# Designing a minibinder against a DUF86 domain-containing protein

The target is a DUF86 domain-containing protein from Methanoregula sp.

Target sequence: MSGRNTLELIHGILTEITKVSRLIEGYQYEDFYRDEQTYTMVTGCIRNLDTMARQMPTIIQVKYALLPWKELAALEEEVAHADTVTRPGVIWRICTETLPRIQPLVENLIEELEK

Starting binder sequence: HPSPAERHIALMSRLAKEYFRYMDRLYEIVGSDDTRAKLLEVLRQLMAGEITAAQARAKVREIMRAGGYGSPENAEEVLQLLLKAVAVYNAGQQ

The two are predicted to dock like this:
């Protein structure tokens, strides 16, 4: 496998993470759950992240083991196990805590691959 | 002075460089995708604690021999690359 194809896949992950950050910029929790369009778009990004991580071949996950593949592959399960009342809060935590923590790890690995 | 977050990013950058250098060297020694996949499975097993270093040595020797890379020097270098990658991986779990 070429390093270019792998780099493109990792860039896709960063794209979804940064899209979430942009969509909720300046929001408080109340703004988020009242904005149906943003809520829907964020949920879609989380699904895409989960799908990309779950579909990533094990060999690639091992080759780039410093990325948090298991955490990314667990996102949709976290959302799906929440009931209707708690789900917006779970999604909000992913957007405001989980993804911001992961983002610099992905950015750092991209930077290393591109030198 | 760098913040705690900046220090974490710098640490992860150094660990990533080191990990990728080991993977690049592995790929330089082993050109076959099939042999590469088998060696990275050994790495996965080591990272998961499923095998010991002694077991990994035996697996690497056989994988390298079967793939046509059977020089004892190559097998030992590949084993050391995998063990170093595990150490870097463990350091990054903090």
């Amino acid at each position: 496998m070429s390093g270019r194809n792998t780099l493109e896949l990792i860039h896709g992950i960063l794209t979804e993470i940064t899209k979430v950050s942009r969509l909720i910029e300046g929001y408080q929790y109340e703004d988020f759950y009242r904005d149906e369009q943003t809520y829907t778009m964020v949920t879609g990004c989380i699904r895409n992240l989960d799908t990309m991580a779950r579909q990533m071949p094990t060999i690639i996950q091992v080759k780039y083991a410093l990325l948090p593949w298991k955490e990314l592959a667990a996102l949709e399960e976290e959302v799906a196990h929440a009931d209707t009342v708690t789900r917006p809060g779970v999604i909000w935590r992913i957007c405001t805590e989980t993804l911001p923590r992961i983002q610099p790890l992905v950015e750092n690995l991209i930077e290393e691959l591109e030198k | 002075h760098p913040s705690p977050a900046e220090r974490h990013i710098a640490l992860m950058s150094r660990l990533a460089k080191e990990y990728f250098r080991y993977m690049d060297r592995l790929y330089e020694i082993v050109g076959s995708d099939d042999t590469r996949a088998k060696l990275l499975e050994v790495l996965r097993q080591l990272m998961a604690g499923e095998i010991t270093a002694a077991q990994a040595r035996a697996k690497v020797r056989e994988i390298m021999r079967a793939g046509g890379y059977g020089s004892p020097e190559n097998a030992e270098e590949v084993l050391q690359l995998l063990l170093k990658a595990v150490a870097v991986y463990n350091a990054g779990q903090q």

Binding is judged here from the interfaces of predicted structures, so structures and outcomes alike are computed, not measured.

## The binder's first two helices

Round 1 makes Y27L in helix 1 of the binder and is predicted to weaken binding. The tyrosine rests against target K63, whereas leucine only grazes it, and binder L40 also loses its contact with target V62. An aromatic ring offers a broad surface to the carbon chain of a lysine, which the shorter leucine probably cannot match. The starting sequence remains the working design.

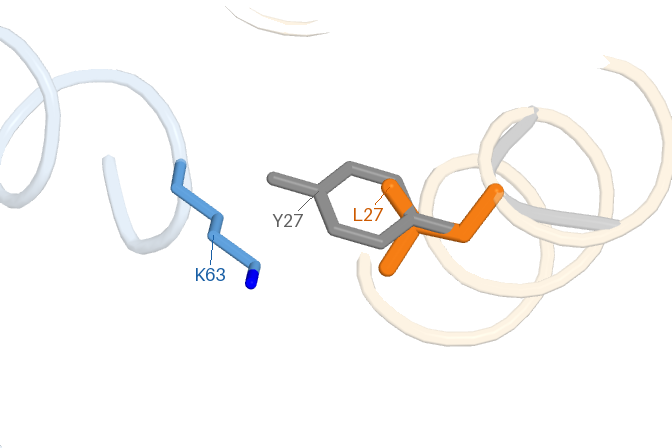
Y27L beside target K63, with the old binder laid onto the new pose; the old side chain is gray, the new one orange and the target blue. Each close-up shows one of several predicted models, with close polar atoms joined by dashes; a bond that most other predictions lack is treated as absent in the text.

Round 2 pairs S13D with Y19W, both in helix 1, and gives a large predicted loss. In the working design, S13 hydrogen-bonds to target N108, while Y19 hydrogen-bonds to the backbone of target V62 and lies against target A65 and L66. The mutant cannot be placed reliably on the target. Tryptophan is bulkier and has no hydroxyl, and aspartate adds a charge, so either could be responsible. Neither is kept.

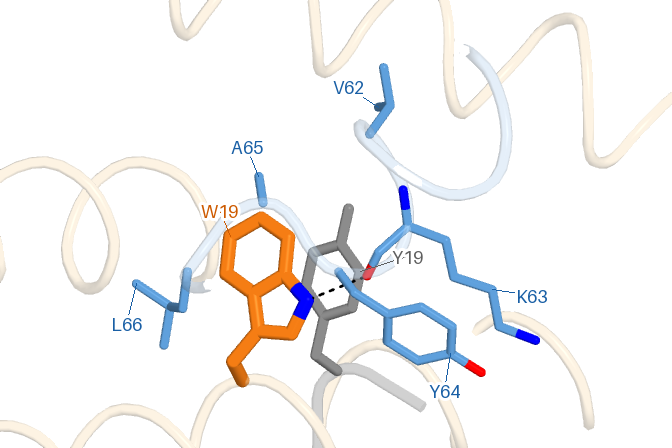
Y19W with target residues V62 through L66.

In round 3, R36K and E41R in helix 2 are expected to hurt greatly. Binder R36 has no consistent contact with the target and E41 only brushes target I59, yet the mutant has no dependable binding mode. The contacts do not explain this result, and both mutations are dropped.

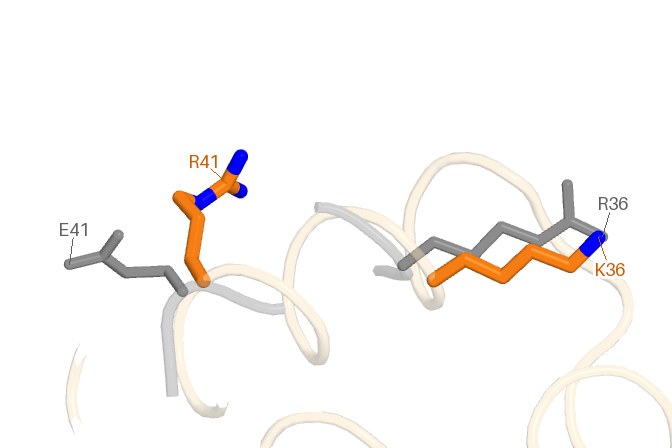
E41R and R36K, with no target residue near enough to be drawn.

Round 4 combines A16R in helix 1 with R44L in helix 2 and is predicted to weaken binding sharply. Beforehand, A16 lightly touches target L66 and R44 leans on target V62; afterwards, the binder's position is uncertain. Arginine may be too large for site 16, or leucine too short for site 44. The working design is unchanged.

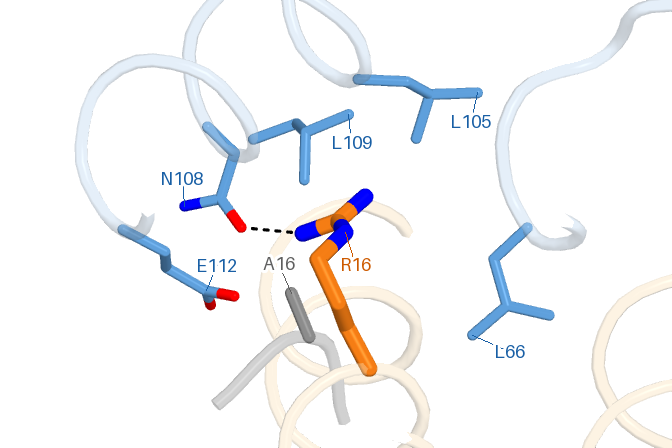
A16R among target L66, L105, N108, L109 and E112.

## The target loop at A65 and L66, and its surroundings

Round 5 brings K17E in helix 1 and Y89F in helix 4, for a large predicted loss. Binder K17 lies near the similarly charged target K115, and Y89 contacts target A65. Reversing the charge looks attractive on paper, and phenylalanine removes only a hydroxyl, but no convincing complex emerges. The old contacts offer no clear reason, and the pair is discarded.

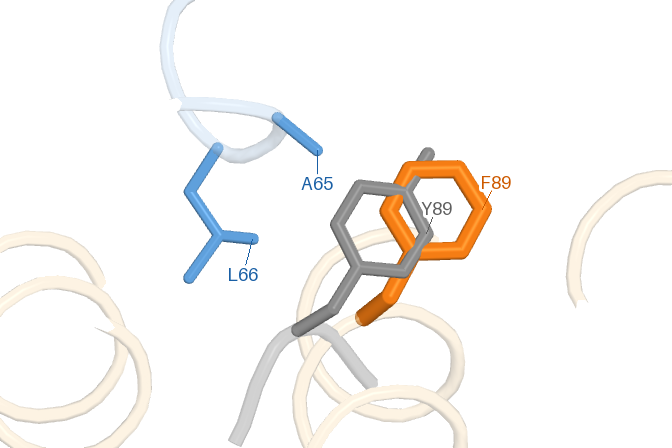
Y89F beside target A65 and L66.

Round 6 introduces M47L in helix 2 and G92A in helix 4, which together are predicted to strengthen binding. Leucine makes lighter contact with target V62 and A65 than methionine does, while alanine settles against target L66, which glycine hardly reaches. Binder A16 and Y89 also close in on that leucine, although M12 leaves target L105. Better burial of target L66 is a plausible cause, but neither mutation can take the credit alone. Both enter the working design.

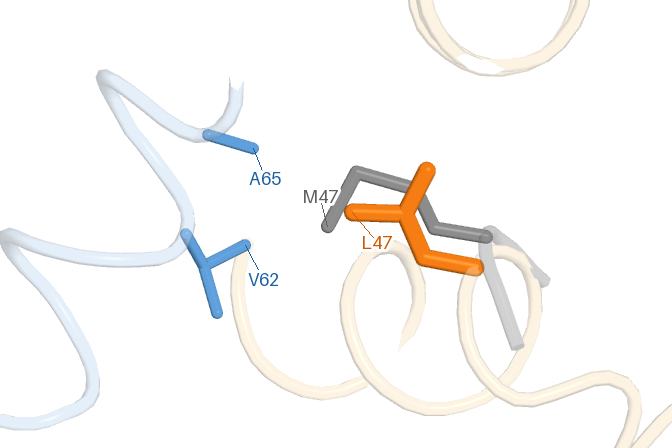
M47L beside target V62 and A65.

In round 7, Y27R and the reversion L47M produce a predicted loss. Arginine gives up the tyrosine's contact with target K63, perhaps because both side chains are positive, and binder M23 loses that lysine too. The restored methionine meets target A65 and binder M12 regains target L105, but A16 parts from target L66. The result echoes round 1, though the reversion may contribute. Y27 and L47 stay.

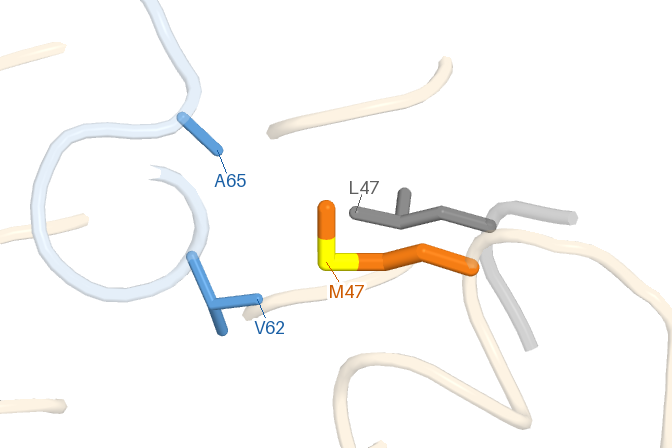
L47M beside target V62 and A65.

Round 8 tests D24Y alone, in helix 1, and leaves predicted binding about the same. The aspartate sits near another negative residue, target E112. Tyrosine removes that pairing but finds no lasting contact of its own, which suggests that the repulsion costs little. The working design keeps D24.

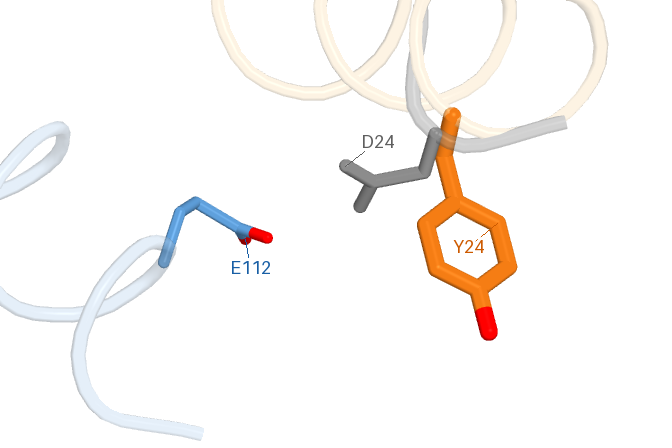
D24Y near target E112.

Round 9 makes L40V in helix 2 along with Y89F, and the pair is expected to hurt. Valine keeps the leucine's contacts with target I59 and V62 but no longer reaches target K63. Phenylalanine stays on target A65 and loses target L66. Each mutation trims a side chain and seems to cover less of the target, and a new contact between binder K17 and target E112 does not make up for it. Neither is carried forward.

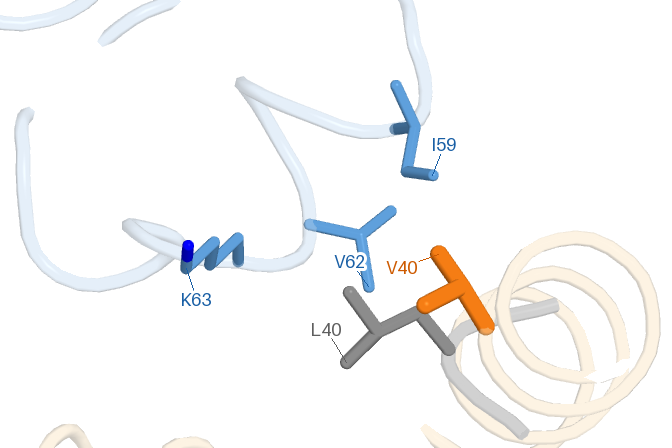
L40V with target I59, V62 and K63.

## Binder helix 1 and the target helix around N108

Round 10 joins A16Q to F20L in helix 1 and yields a predicted gain. Where alanine contacts only target L66, glutamine also lies against target N108 and L109, and it hydrogen-bonds to N108 and the backbone of target L105. Its carbon stem and amide tip appear well suited to this partly nonpolar, partly polar site. Leucine at position 20 retains the phenylalanine's partners, target Y64, L109 and E112. This round cannot separate the two effects, and both mutations join the working design.

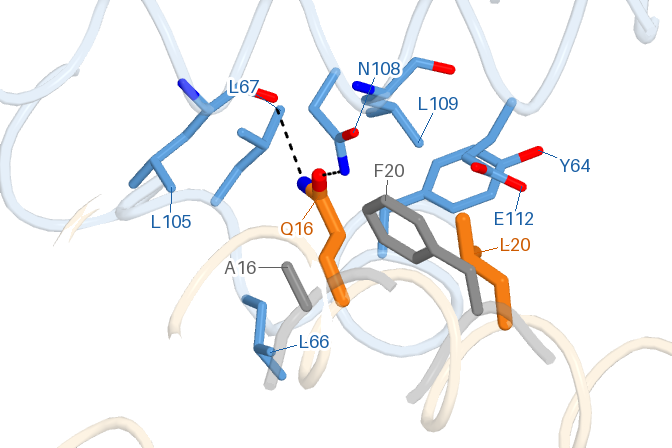
F20L and A16Q with target Y64, L66, L105, N108, L109 and E112.

In round 11, Y19M and A92L are predicted to weaken binding greatly. Methionine lacks the tyrosine's hydrogen bond to the backbone of target V62, and it lies against target V62 and K63 instead of A65 and L66, both of which L92 now contacts. The binder shifts: Q16 trades its backbone hydrogen bond with target L105 for one with target K63, and L20 leaves target L109 and E112. A lost anchor at 19 or crowding at 92 could cause the slide, and both mutations are set aside.

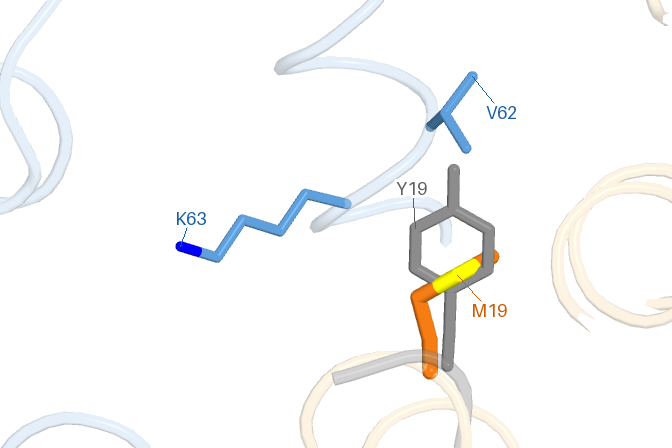
Y19M with target V62 and K63, the old binder laid onto the new pose.

Round 12 takes Y19M with I9W, near the start of helix 1, and the predicted loss is large. The binder adopts a different pose, in which tryptophan meets target L105 rather than the isoleucine's partner, target P104. Methionine touches only target V62, without the hydrogen bond. Since Y19M accompanies a displaced binder in both rounds, the tyrosine probably helps set the orientation. The working design stands.

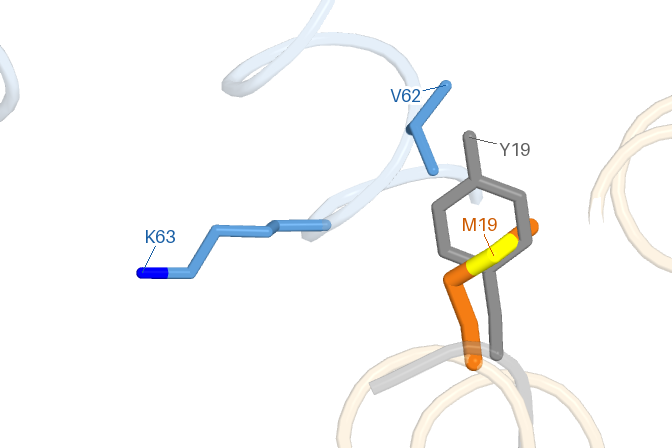
Y19M beside target V62 and K63, with the old binder superimposed on the new pose.

## Binder positions 20 and 40 and their neighbours

Round 13 makes L20Y and L40K, which are expected to hurt. Each keeps its partners: target Y64, L109 and E112 for position 20, and target I59 for position 40. Binder K17 loses its contact with target E112, and D24 again lies near that like charge. The contacts say little about the cause, though both mutations put polar groups beside nonpolar target side chains. Both leucines remain.

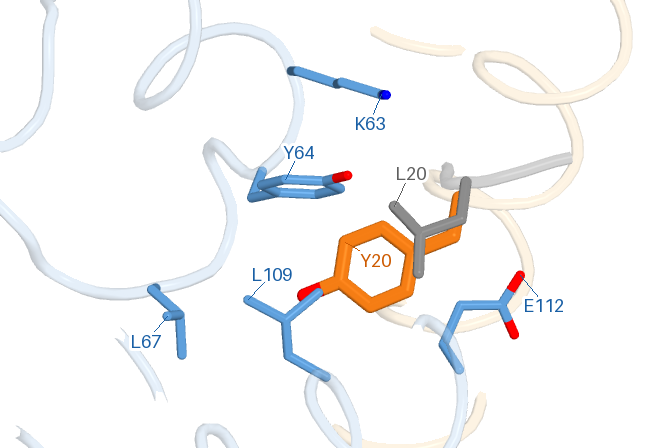
L20Y among target K63, Y64, L67, L109 and E112.

In round 14, L40I and L43F in helix 2 give a large predicted loss. Isoleucine contacts target V62 as well as I59, and phenylalanine stays on target V62. Binder D24 gains a salt bridge to target K63 and Y27 a hydrogen bond to the backbone of target I59, while R44 loses target V62 and Y89 loses target L66. The altered side-chain shapes may disturb the fit, and new polar contacts evidently do not guarantee a better prediction. The pair is rejected.

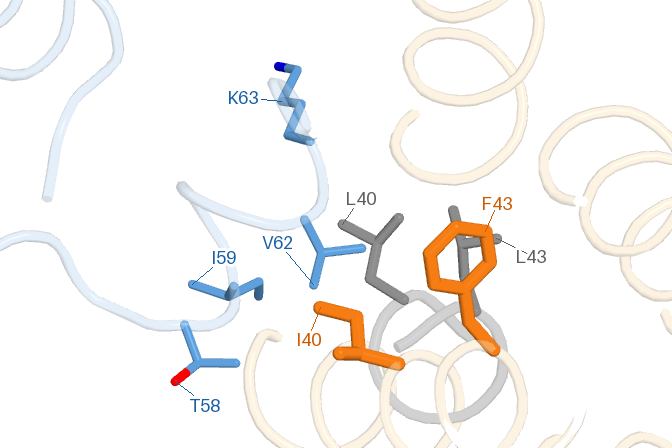
L40I and L43F with target T58, I59, V62 and K63.

Round 15 combines L20A with L40V and is predicted to weaken binding. Alanine falls short of target Y64, L109 and E112, all of which leucine reaches. Valine adds target V62 to the contact with target I59, and binder Y19 picks up target K63. Uncovering the patch opposite position 20 is a likely cost, although L40V also features in the loss of round 9. Neither mutation is retained.

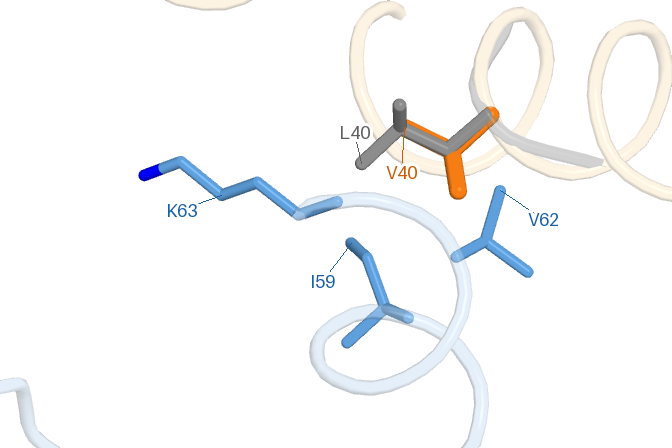
L40V beside target I59, V62 and K63.

Round 16 makes the single reversion L20F, which is expected to help. The ring covers the leucine's partners, target Y64, L109 and E112, and extends to target N108. Binder Y19 gains target Y64, and D24 forms a salt bridge with target K115 while again lying near target E112, which K17 no longer touches. The broader nonpolar side chain seems to fill this site better, and F20 is kept. The new working design differs from that of round 6 only by A16Q, so the predicted gain between them belongs to the glutamine.

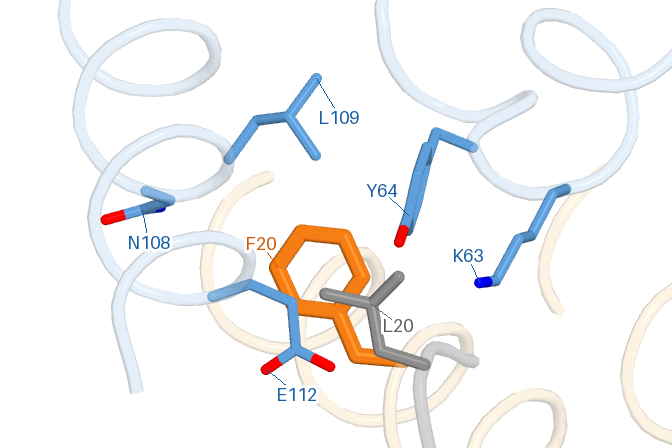
L20F among target K63, Y64, N108, L109 and E112.

In round 17, Y19L and M23Q in helix 1 lead to a large predicted loss. The tyrosine hydrogen-bonds to the backbone of target V62 and spans target Y64, A65 and L66, while M23 lies along target K63. With both replaced, the binder has no trustworthy placement. Leucine cannot supply that hydrogen bond, and glutamine may be a poorer partner for the lysine's carbon chain. Both mutations are dropped.

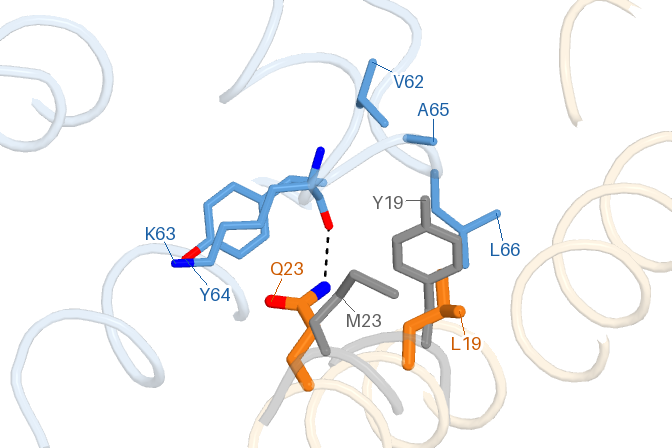
Y19L and M23Q with target residues V62 through L66.

## The interface as a whole

The best design is the one from round 16. It carries A16Q, M47L and G92A and is predicted to bind far more strongly than the starting design.

Final binder sequence: HPSPAERHIALMSRLQKEYFRYMDRLYEIVGSDDTRAKLLEVLRQLLAGEITAAQARAKVREIMRAGGYGSPENAEEVLQLLLKAVAVYNAAQQ

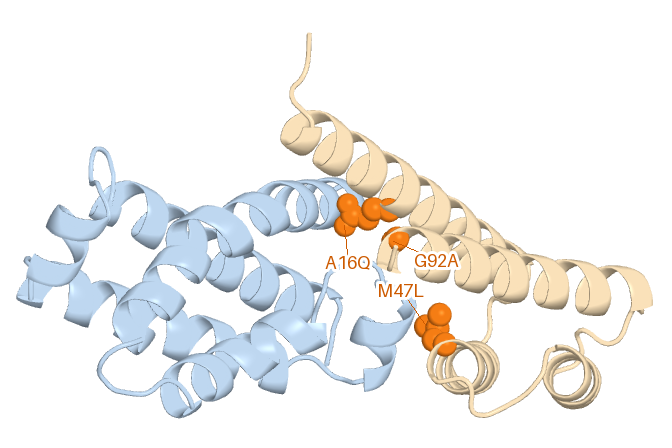
The final complex, with the target pale blue, the binder pale orange and the side chains that differ from the start as orange spheres.

The predictions favor a binder whose helix 1 bridges the target's V62 to L66 stretch and its helix around N108. Single changes support glutamine at binder position 16, hydrogen-bonding to target N108 and the L105 backbone; phenylalanine at 20, covering target Y64 and L109; and tyrosine at 27, against target K63. Tyrosine at 19 also appears central, since every design that replaces it suffers a large predicted loss, although always alongside another mutation.

Around this core, the predictions favor close nonpolar contact: binder L40 and L43 over target V62, M23 along target K63, and V88, Y89 and a small A92 around target L66, with L47 adopted together with that alanine. They argue against shrinking binder positions 20 and 27 and, less certainly because the mutations come in pairs, against replacing L40 or adding bulk at 43 and 92. Removing a like-charge pairing at binder position 17 or 24 brings no predicted gain in the designs tried.